Editing an antibody Fv against a Streptomyces WXG100 protein

The target is a WXG100 family type VII secretion target from Streptomyces: MADPELQELSKRATQLRSLADHIDGLADSPHKYATTTMKKWAGPHADHTRGELKKWQTKCHDVAEELRKEARECDKTVKEAKKP

The starting Fv, numbered sequentially along each chain: VH: EVQLQESGPSLVKPSQTLSLTCSVTGDDITYGLWSWIRKFPGNKLEYMGYIDSDGSADYHPSLKSRISITRDTSKNQHYLQLSSVTTEDTATYYCANYVLEYWGEGTLVTVSA VL: DIVLTQSPATLSVTPGDSVSLSCRASQSVDSWLHWYQQKSHESPRLLIKYAKKLQSGIPSRFSGSGSGTDFTLSINSVETEDFGMYFCQQRDDFPYTFGGGTKLEIK

Predicted structure:
Amino acid sequence: MADPELQELSKRATQLRSLADHIDGLADSPHKYATTTMKKWAGPHADHTRGELKKWQTKCHDVAEELRKEARECDKTVKEAKKP
Amino acid sequence: EVQLQESGPSLVKPSQTLSLTCSVTGDDITYGLWSWIRKFPGNKLEYMGYIDSDGSADYHPSLKSRISITRDTSKNQHYLQLSSVTTEDTATYYCANYVLEYWGEGTLVTVSA
Amino acid sequence: DIVLTQSPATLSVTPGDSVSLSCRASQSVDSWLHWYQQKSHESPRLLIKYAKKLQSGIPSRFSGSGSGTDFTLSINSVETEDFGMYFCQQRDDFPYTFGGGTKLEIK
Repeated sequence: MADPELQELSKRATQLRSLADHIDGLADSPHKYATTTMKKWAGPHADHTRGELKKWQTKCHDVAEELRKEARECDKTVKEAKKP
Repeated sequence: EVQLQESGPSLVKPSQTLSLTCSVTGDDITYGLWSWIRKFPGNKLEYMGYIDSDGSADYHPSLKSRISITRDTSKNQHYLQLSSVTTEDTATYYCANYVLEYWGEGTLVTVSA
Repeated sequence: DIVLTQSPATLSVTPGDSVSLSCRASQSVDSWLHWYQQKSHESPRLLIKYAKKLQSGIPSRFSGSGSGTDFTLSINSVETEDFGMYFCQQRDDFPYTFGGGTKLEIK
């Protein structure tokens, strides 16, 4: 039976992964809209906007992956504490 | 702990499609983003692209016309396909997580007639 | 694409020497620069994230500094296991790019 601290870490890992997924979703959508739905929008302003949206998207992905790393560390701590 | 391993043929003929598999253990590939990188003779590294957690992918613009990164979540694997290869595609190919903290061992693929 | 220029291309040192490896970006990447080590017949190993953040398990003799366009990886008192290739990578703008590398070799 996991003690309350281990239960909190396990819940934290789930919450961190959920937060990472939310960040990815919010960052992916504007870039996809600008590059697929508005693919015929052309010119230097359109190119600049797509570039900035890509920049935001990739940085959000990096942040989300840091959260997933933290979730894996929580899982590792819980697993080590439960070793026979 | 996350471990990655590349597999596939080590020799590919020009004009064929290079196909590699990355097998991931210690993490579920649906929880993150996964990358392919290659290292050319002469120690030049190129980030080829990544697959998102939802199965969509983004690619280096110079490869976009001939690269495909896909996955099979039931096998916990992701895949690289590079079509119409030439000798300039000879390299060691690595799979990694998105932030390049965990790397596979790498596999040398030689493109030669 | 953002070009990363690493210098010197080769750095020959005796164990115990302290060294600095340079990475210069063709435009500002703020702090979105990472450092990797690759020894012969091994995969790259992440040393430093975000210019300065030493990664878990990396010896404290490694440190990073810089922001914008000029970055430095420092190794205080080089040990024999430190010889190999060192690469910088920028993640500010896609496609992500690597520097050409610095080979650290025994004198």

All structures and binding changes here are computed predictions, unconfirmed by measurement.

1. Does VH Y98->A + VL F94->W bring stronger predicted binding than the starting design? Result: No, predicted binding weakens. In CDR-H3, VH Y98 lies against target H61, D62 and E65, whereas alanine only grazes D62. In CDR-L3, VL F94 rests on target K54, but tryptophan finds no steady partner. The pose shifts, and losing either ring contact could be responsible.

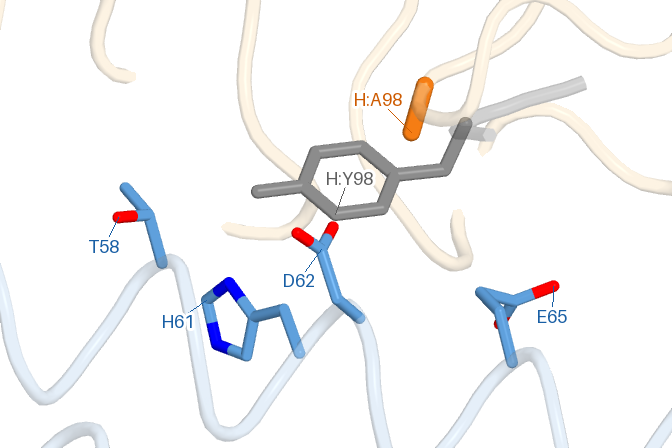
VH Y98->A near target H61, D62 and E65, with the old side chain gray, the new one orange and target residues blue. Here and below, any dashes link polar atoms that lie close in one sampled model; the text goes by what most predictions agree on, which may be fewer bonds.

2. Would the VH Y50->H + VL Y96->R variant be expected to bind better or worse than the starting design? Result: Worse. VH Y50 in CDR-H2 hydrogen-bonds to target K54, and the shorter histidine holds no steady contact. VL position 96 in CDR-L3 trades packing on target T58 for a salt bridge with D62, which apparently cannot make up for the losses.

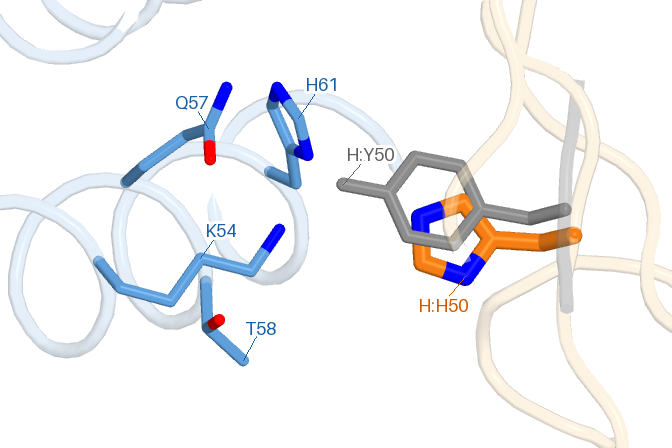
VH Y50->H near target K54, T58 and H61.

3. Claim: VH Y98->R + VL D92->S is predicted to improve on the starting design. Agree or disagree? Result: Disagree; it is predicted to bind far worse. The edits remove the VH Y98 ring and the CDR-L3 aspartate that bridges target K55 and K59. The variant has no reliable pose, so we cannot say whether arginine reaches the nearby target acids.

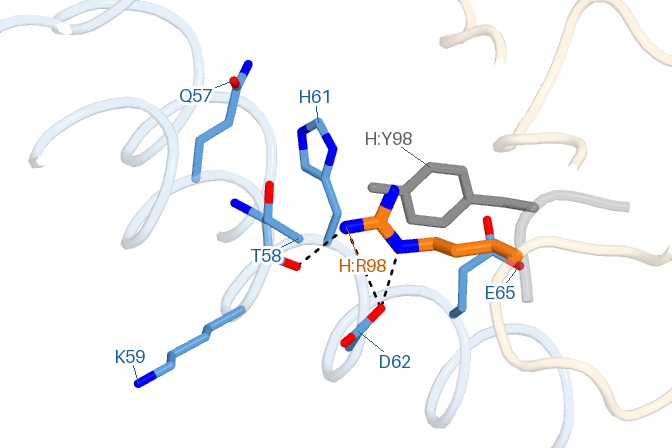
VH Y98->R near target H61, D62 and E65.

4. Does VH Y31->D + VH Y50->L strengthen predicted binding over the starting design? Result: No, it weakens greatly. VH Y31 in CDR-H1 packs on target R17, and its backbone hydrogen-bonds to R68. Aspartate might seem suited to those arginines, but it gives up the ring, while leucine cannot make VH Y50's hydrogen bond. No dependable pose emerges to show which matters.

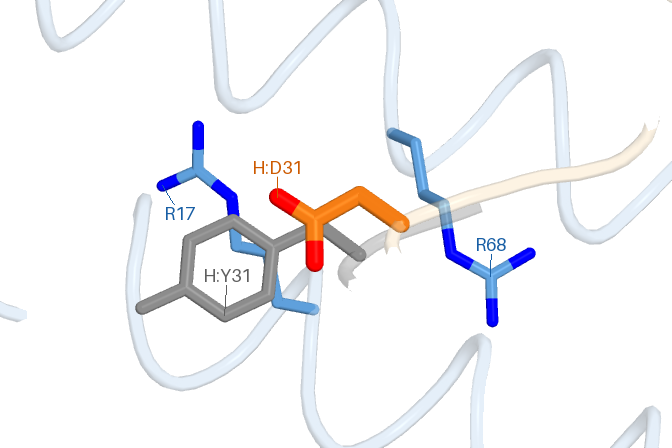
VH Y31->D near target R17 and R68.

5. Would VH S56->D + VL R91->Y be expected to bind better or worse than the starting design? Result: Far worse. VH S56 in CDR-H2 has no steady target contact, while VL R91 in CDR-L3 forms a salt bridge with target D62. The variant's placement is uncertain. Losing that charge pair is a plausible cause, though another acid in an already acidic CDR-H2 may also hurt.

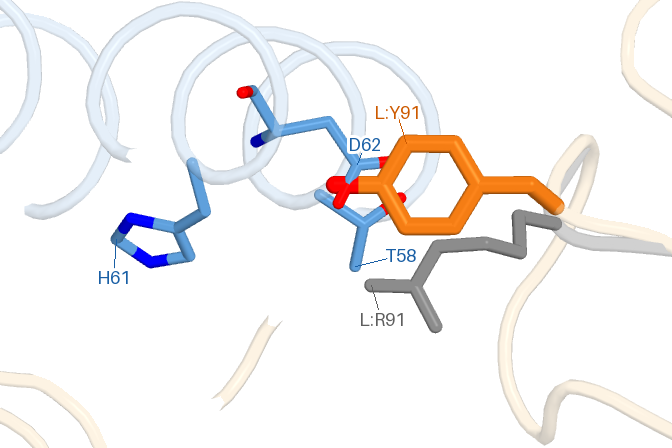
VL R91->Y near target T58, H61 and D62, with the variant laid onto the earlier design's pose.

6. Claim: VH G32->S + VL Y50->W is predicted to bind better than the starting design. Agree or disagree? Result: Agree. In CDR-H1, glycine only brushes target E65 and R68, while serine supplies a hydrogen bond to E65. In CDR-L2, tryptophan replaces tyrosine's hydrogen bond to target E66 with packing on that residue. Either may help, and both carry forward in the best design so far.

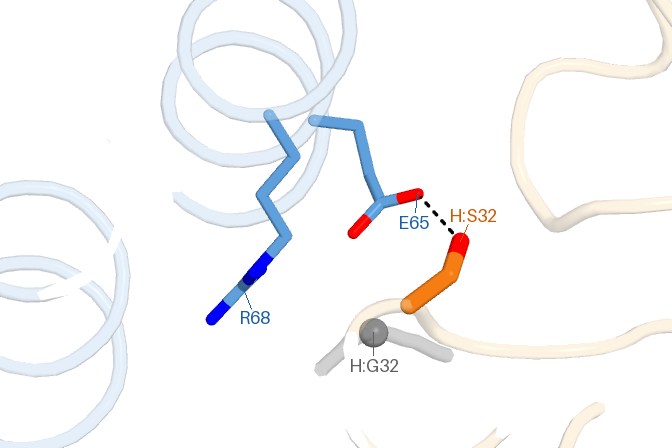
VH G32->S near target E65 and R68.

7. Does VH Y50->K + VL F94->L give stronger predicted binding than the best design so far? Result: No, it weakens. VH Y50 here bonds to target K54 and packs on H61; lysine loses the bond and scarcely reaches H61. VL L94 still packs on target K54 and adds T58, so suspicion falls mainly on the lost tyrosine.

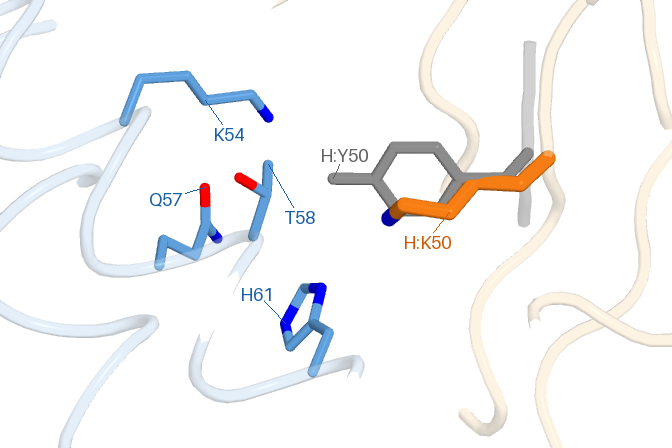
VH Y50->K near target K54, T58 and H61.

8. Would VL W32->N + VL Y96->F be expected to bind better or worse than the best design so far? Result: Neither; about the same. VL W32 in CDR-L1 covers target K59 and D62, whereas asparagine just skims D62. VL F96 keeps the packing on target T58 without a hydroxyl. A new hydrogen bond from VH S53 to target D24 may compensate, but the contacts do not fully explain the tie. Neither edit is kept.

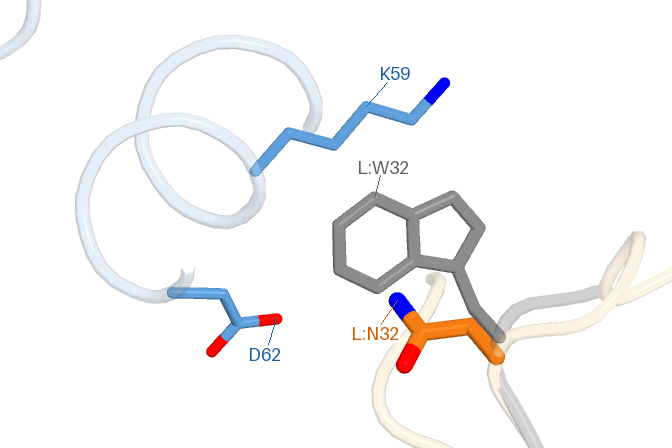
VL W32->N near target K59 and D62.

9. Claim: VH Y98->A + VL Y96->D is predicted to beat the best design so far. Agree or disagree? Result: Disagree; predicted binding is far worse, with no trustworthy pose. The edits remove rings that cover target T58, H61, D62 and E65, and the new aspartate might repel D62. As in variants 1 and 3, replacing VH Y98 accompanies a loss, though always alongside another edit.

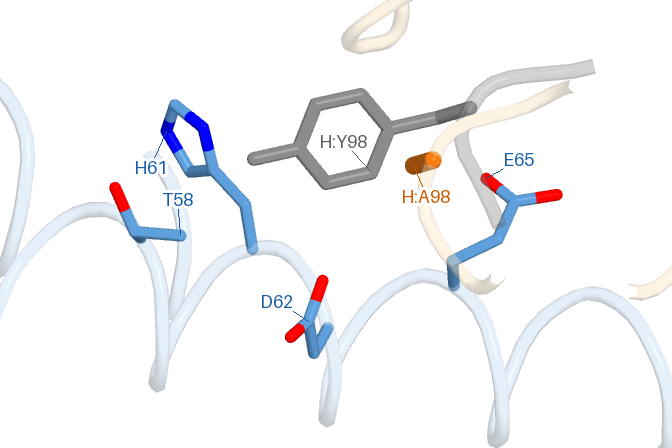
VH Y98->A near target T58, H61, D62 and E65.

10. Does VH S32->F + VH D52->H raise predicted binding above the best design so far? Result: No, it weakens. Phenylalanine packs on target E65, R68 and R72 but forfeits serine's hydrogen bond to E65. In CDR-H2, histidine removes a negative charge near target D24 and D28, yet turns a hydrogen bond with H61 into packing. Added bulk may be a poor exchange for polar bonds on this charged surface.

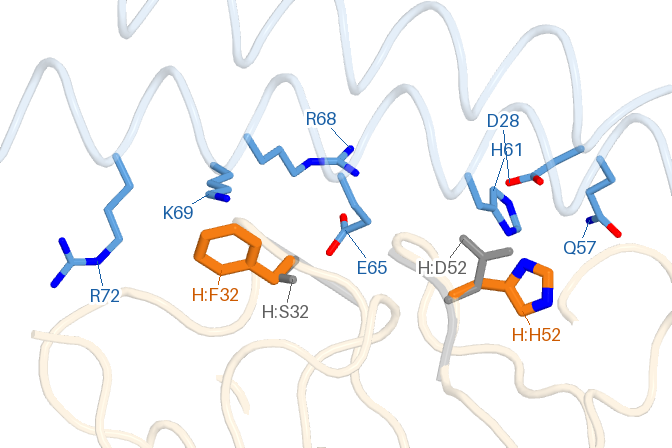
VH S32->F + VH D52->H near target D28, H61, E65, R68 and R72.

11. Would VH S53->R + VH V99->I be expected to bind better or worse than the best design so far? Result: Better. In CDR-H2, serine hardly meets target D24, while the long arginine forms salt bridges with D21 and D24 and packs on R68 despite their like charges. In CDR-H3, isoleucine keeps valine's packing on target E65 but loses D62. The new bridges are the likelier source of the gain, and both edits carry forward.

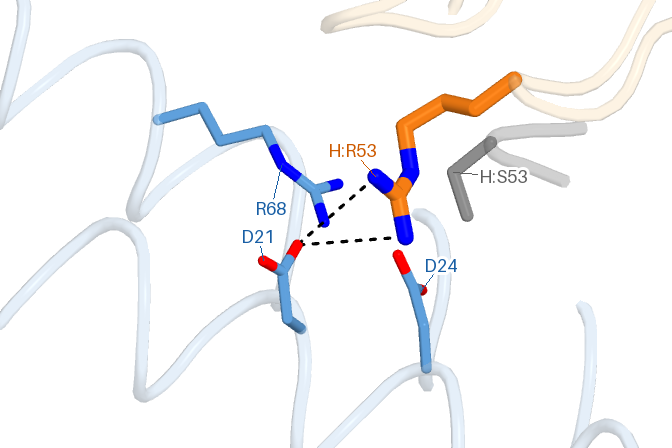
VH S53->R near target D21, D24 and R68.

12. Claim: VH R53->Q + VL R91->Y is predicted to bind better than the best design so far. Agree or disagree? Result: Disagree; it is predicted to be far worse, and its pose is unresolved. Neutral side chains replace the arginines that bridge target D21, D24 and D62. Variant 5 also carries VL R91->Y and fares similarly, so we cannot assign this loss to glutamine.

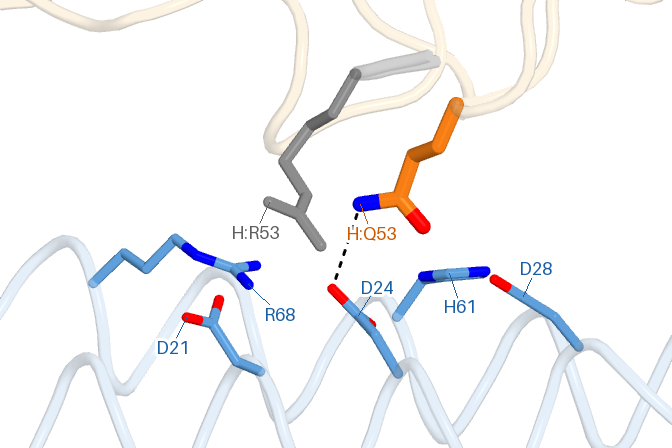
VH R53->Q near target D21, D24 and R68.

13. Does VH L33->K + VL Y96->G bring stronger predicted binding than the best design so far? Result: Yes. In CDR-H1, lysine preserves leucine's packing on target H61 and E65 and adds salt bridges to D24 and E65, plus a backbone hydrogen bond to E65, though it sits near positive R68. VL G96 abandons target T58, VH S32 loses its bond to E65, and VH Y50 switches its hydrogen bond from K54 to H61. Lysine's charge pairs probably outweigh the losses. Both edits carry forward.

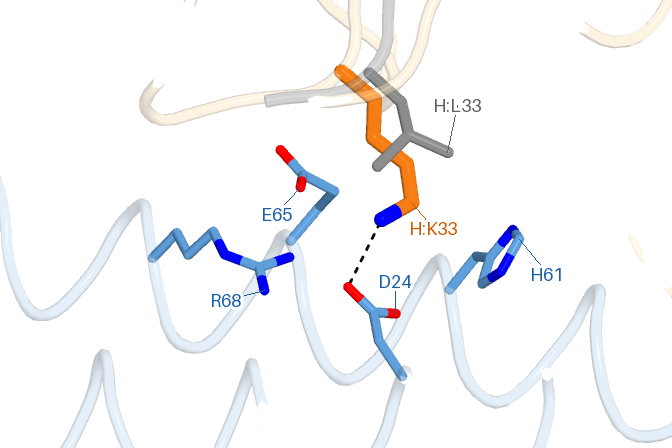
VH L33->K near target D24, H61, E65 and R68.

14. Would VH D27->N + VL D92->E be expected to bind better or worse than the best design so far? Result: Neither; about the same. In CDR-H1, asparagine still packs on target R72 but loses aspartate's salt bridge. VL E92 retains the bridge to target K59, with packing in place of a backbone hydrogen bond. The R72 bridge therefore seems dispensable, unless glutamate offsets its loss. Neither edit is kept.

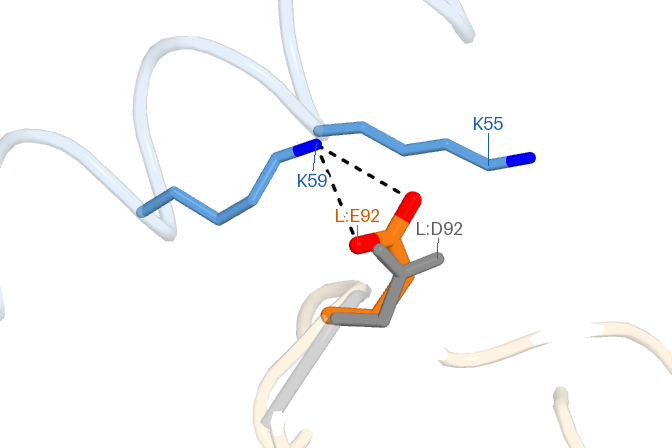
VL D92->E near target K55 and K59.

15. Claim: VH K33->R + VH D58->E is predicted to improve on the best design so far. Agree or disagree? Result: Disagree; predicted binding is about equal. Arginine keeps lysine's bridges to target D24 and E65 and adds a hydrogen bond to H61. In CDR-H2, glutamate keeps aspartate's bridge to target K54. Charge appears to matter more than exact shape at these sites, and neither edit is kept.

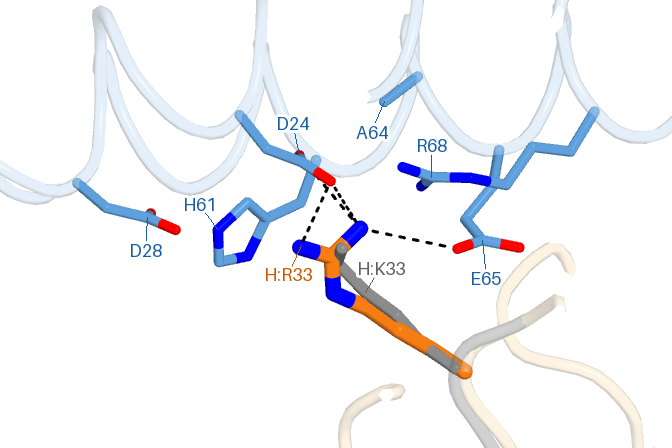
VH K33->R near target D24, H61, E65 and R68.

The best design overall is variant 13, which is predicted to bind far better than the start and has a confidently modelled interface. It carries VH G32->S + VH L33->K + VH S53->R + VH V99->I + VL Y50->W + VL Y96->G.

Its sequence is: VH: EVQLQESGPSLVKPSQTLSLTCSVTGDDITYSKWSWIRKFPGNKLEYMGYIDRDGSADYHPSLKSRISITRDTSKNQHYLQLSSVTTEDTATYYCANYILEYWGEGTLVTVSA VL: DIVLTQSPATLSVTPGDSVSLSCRASQSVDSWLHWYQQKSHESPRLLIKWAKKLQSGIPSRFSGSGSGTDFTLSINSVETEDFGMYFCQQRDDFPGTFGGGTKLEIK

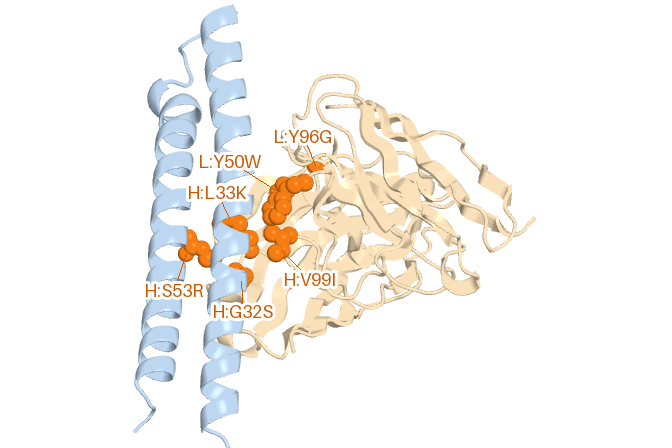
The whole final complex, with the target pale blue, the binder pale orange and side chains that differ from the start as orange spheres.

What does this helical target want from a binder? The predictions favor long, positive side chains facing its acids: lysine or arginine at VH 33 for D24 and E65, arginine at VH 53 for D21 and D24, and arginine at VL 91 for D62. Framework residue VL K49 likewise bridges target E66. The target's lysines are met by acids, with aspartate or glutamate at VH 58 for K54 and at VL 92 for K59, and VH E101 for K69.

Among these charges, the predictions favor keeping VH Y98 across target H61, D62 and E65, and VH Y50 for its ring and hydrogen bond. The best design also has a small serine at VH 32, packs VL W50 on target E66, and lays VH I99 against E66 and K69. The rings at VL 32 and VL 96 appear more negotiable.

The predictions argue against replacing VH Y98 or VH Y50, neutralizing VL R91, putting a charge at VL 96, or trading polar bonds for bulk at VH 32 and VH 52. Because every variant pairs two edits, each of these single-position preferences remains an inference.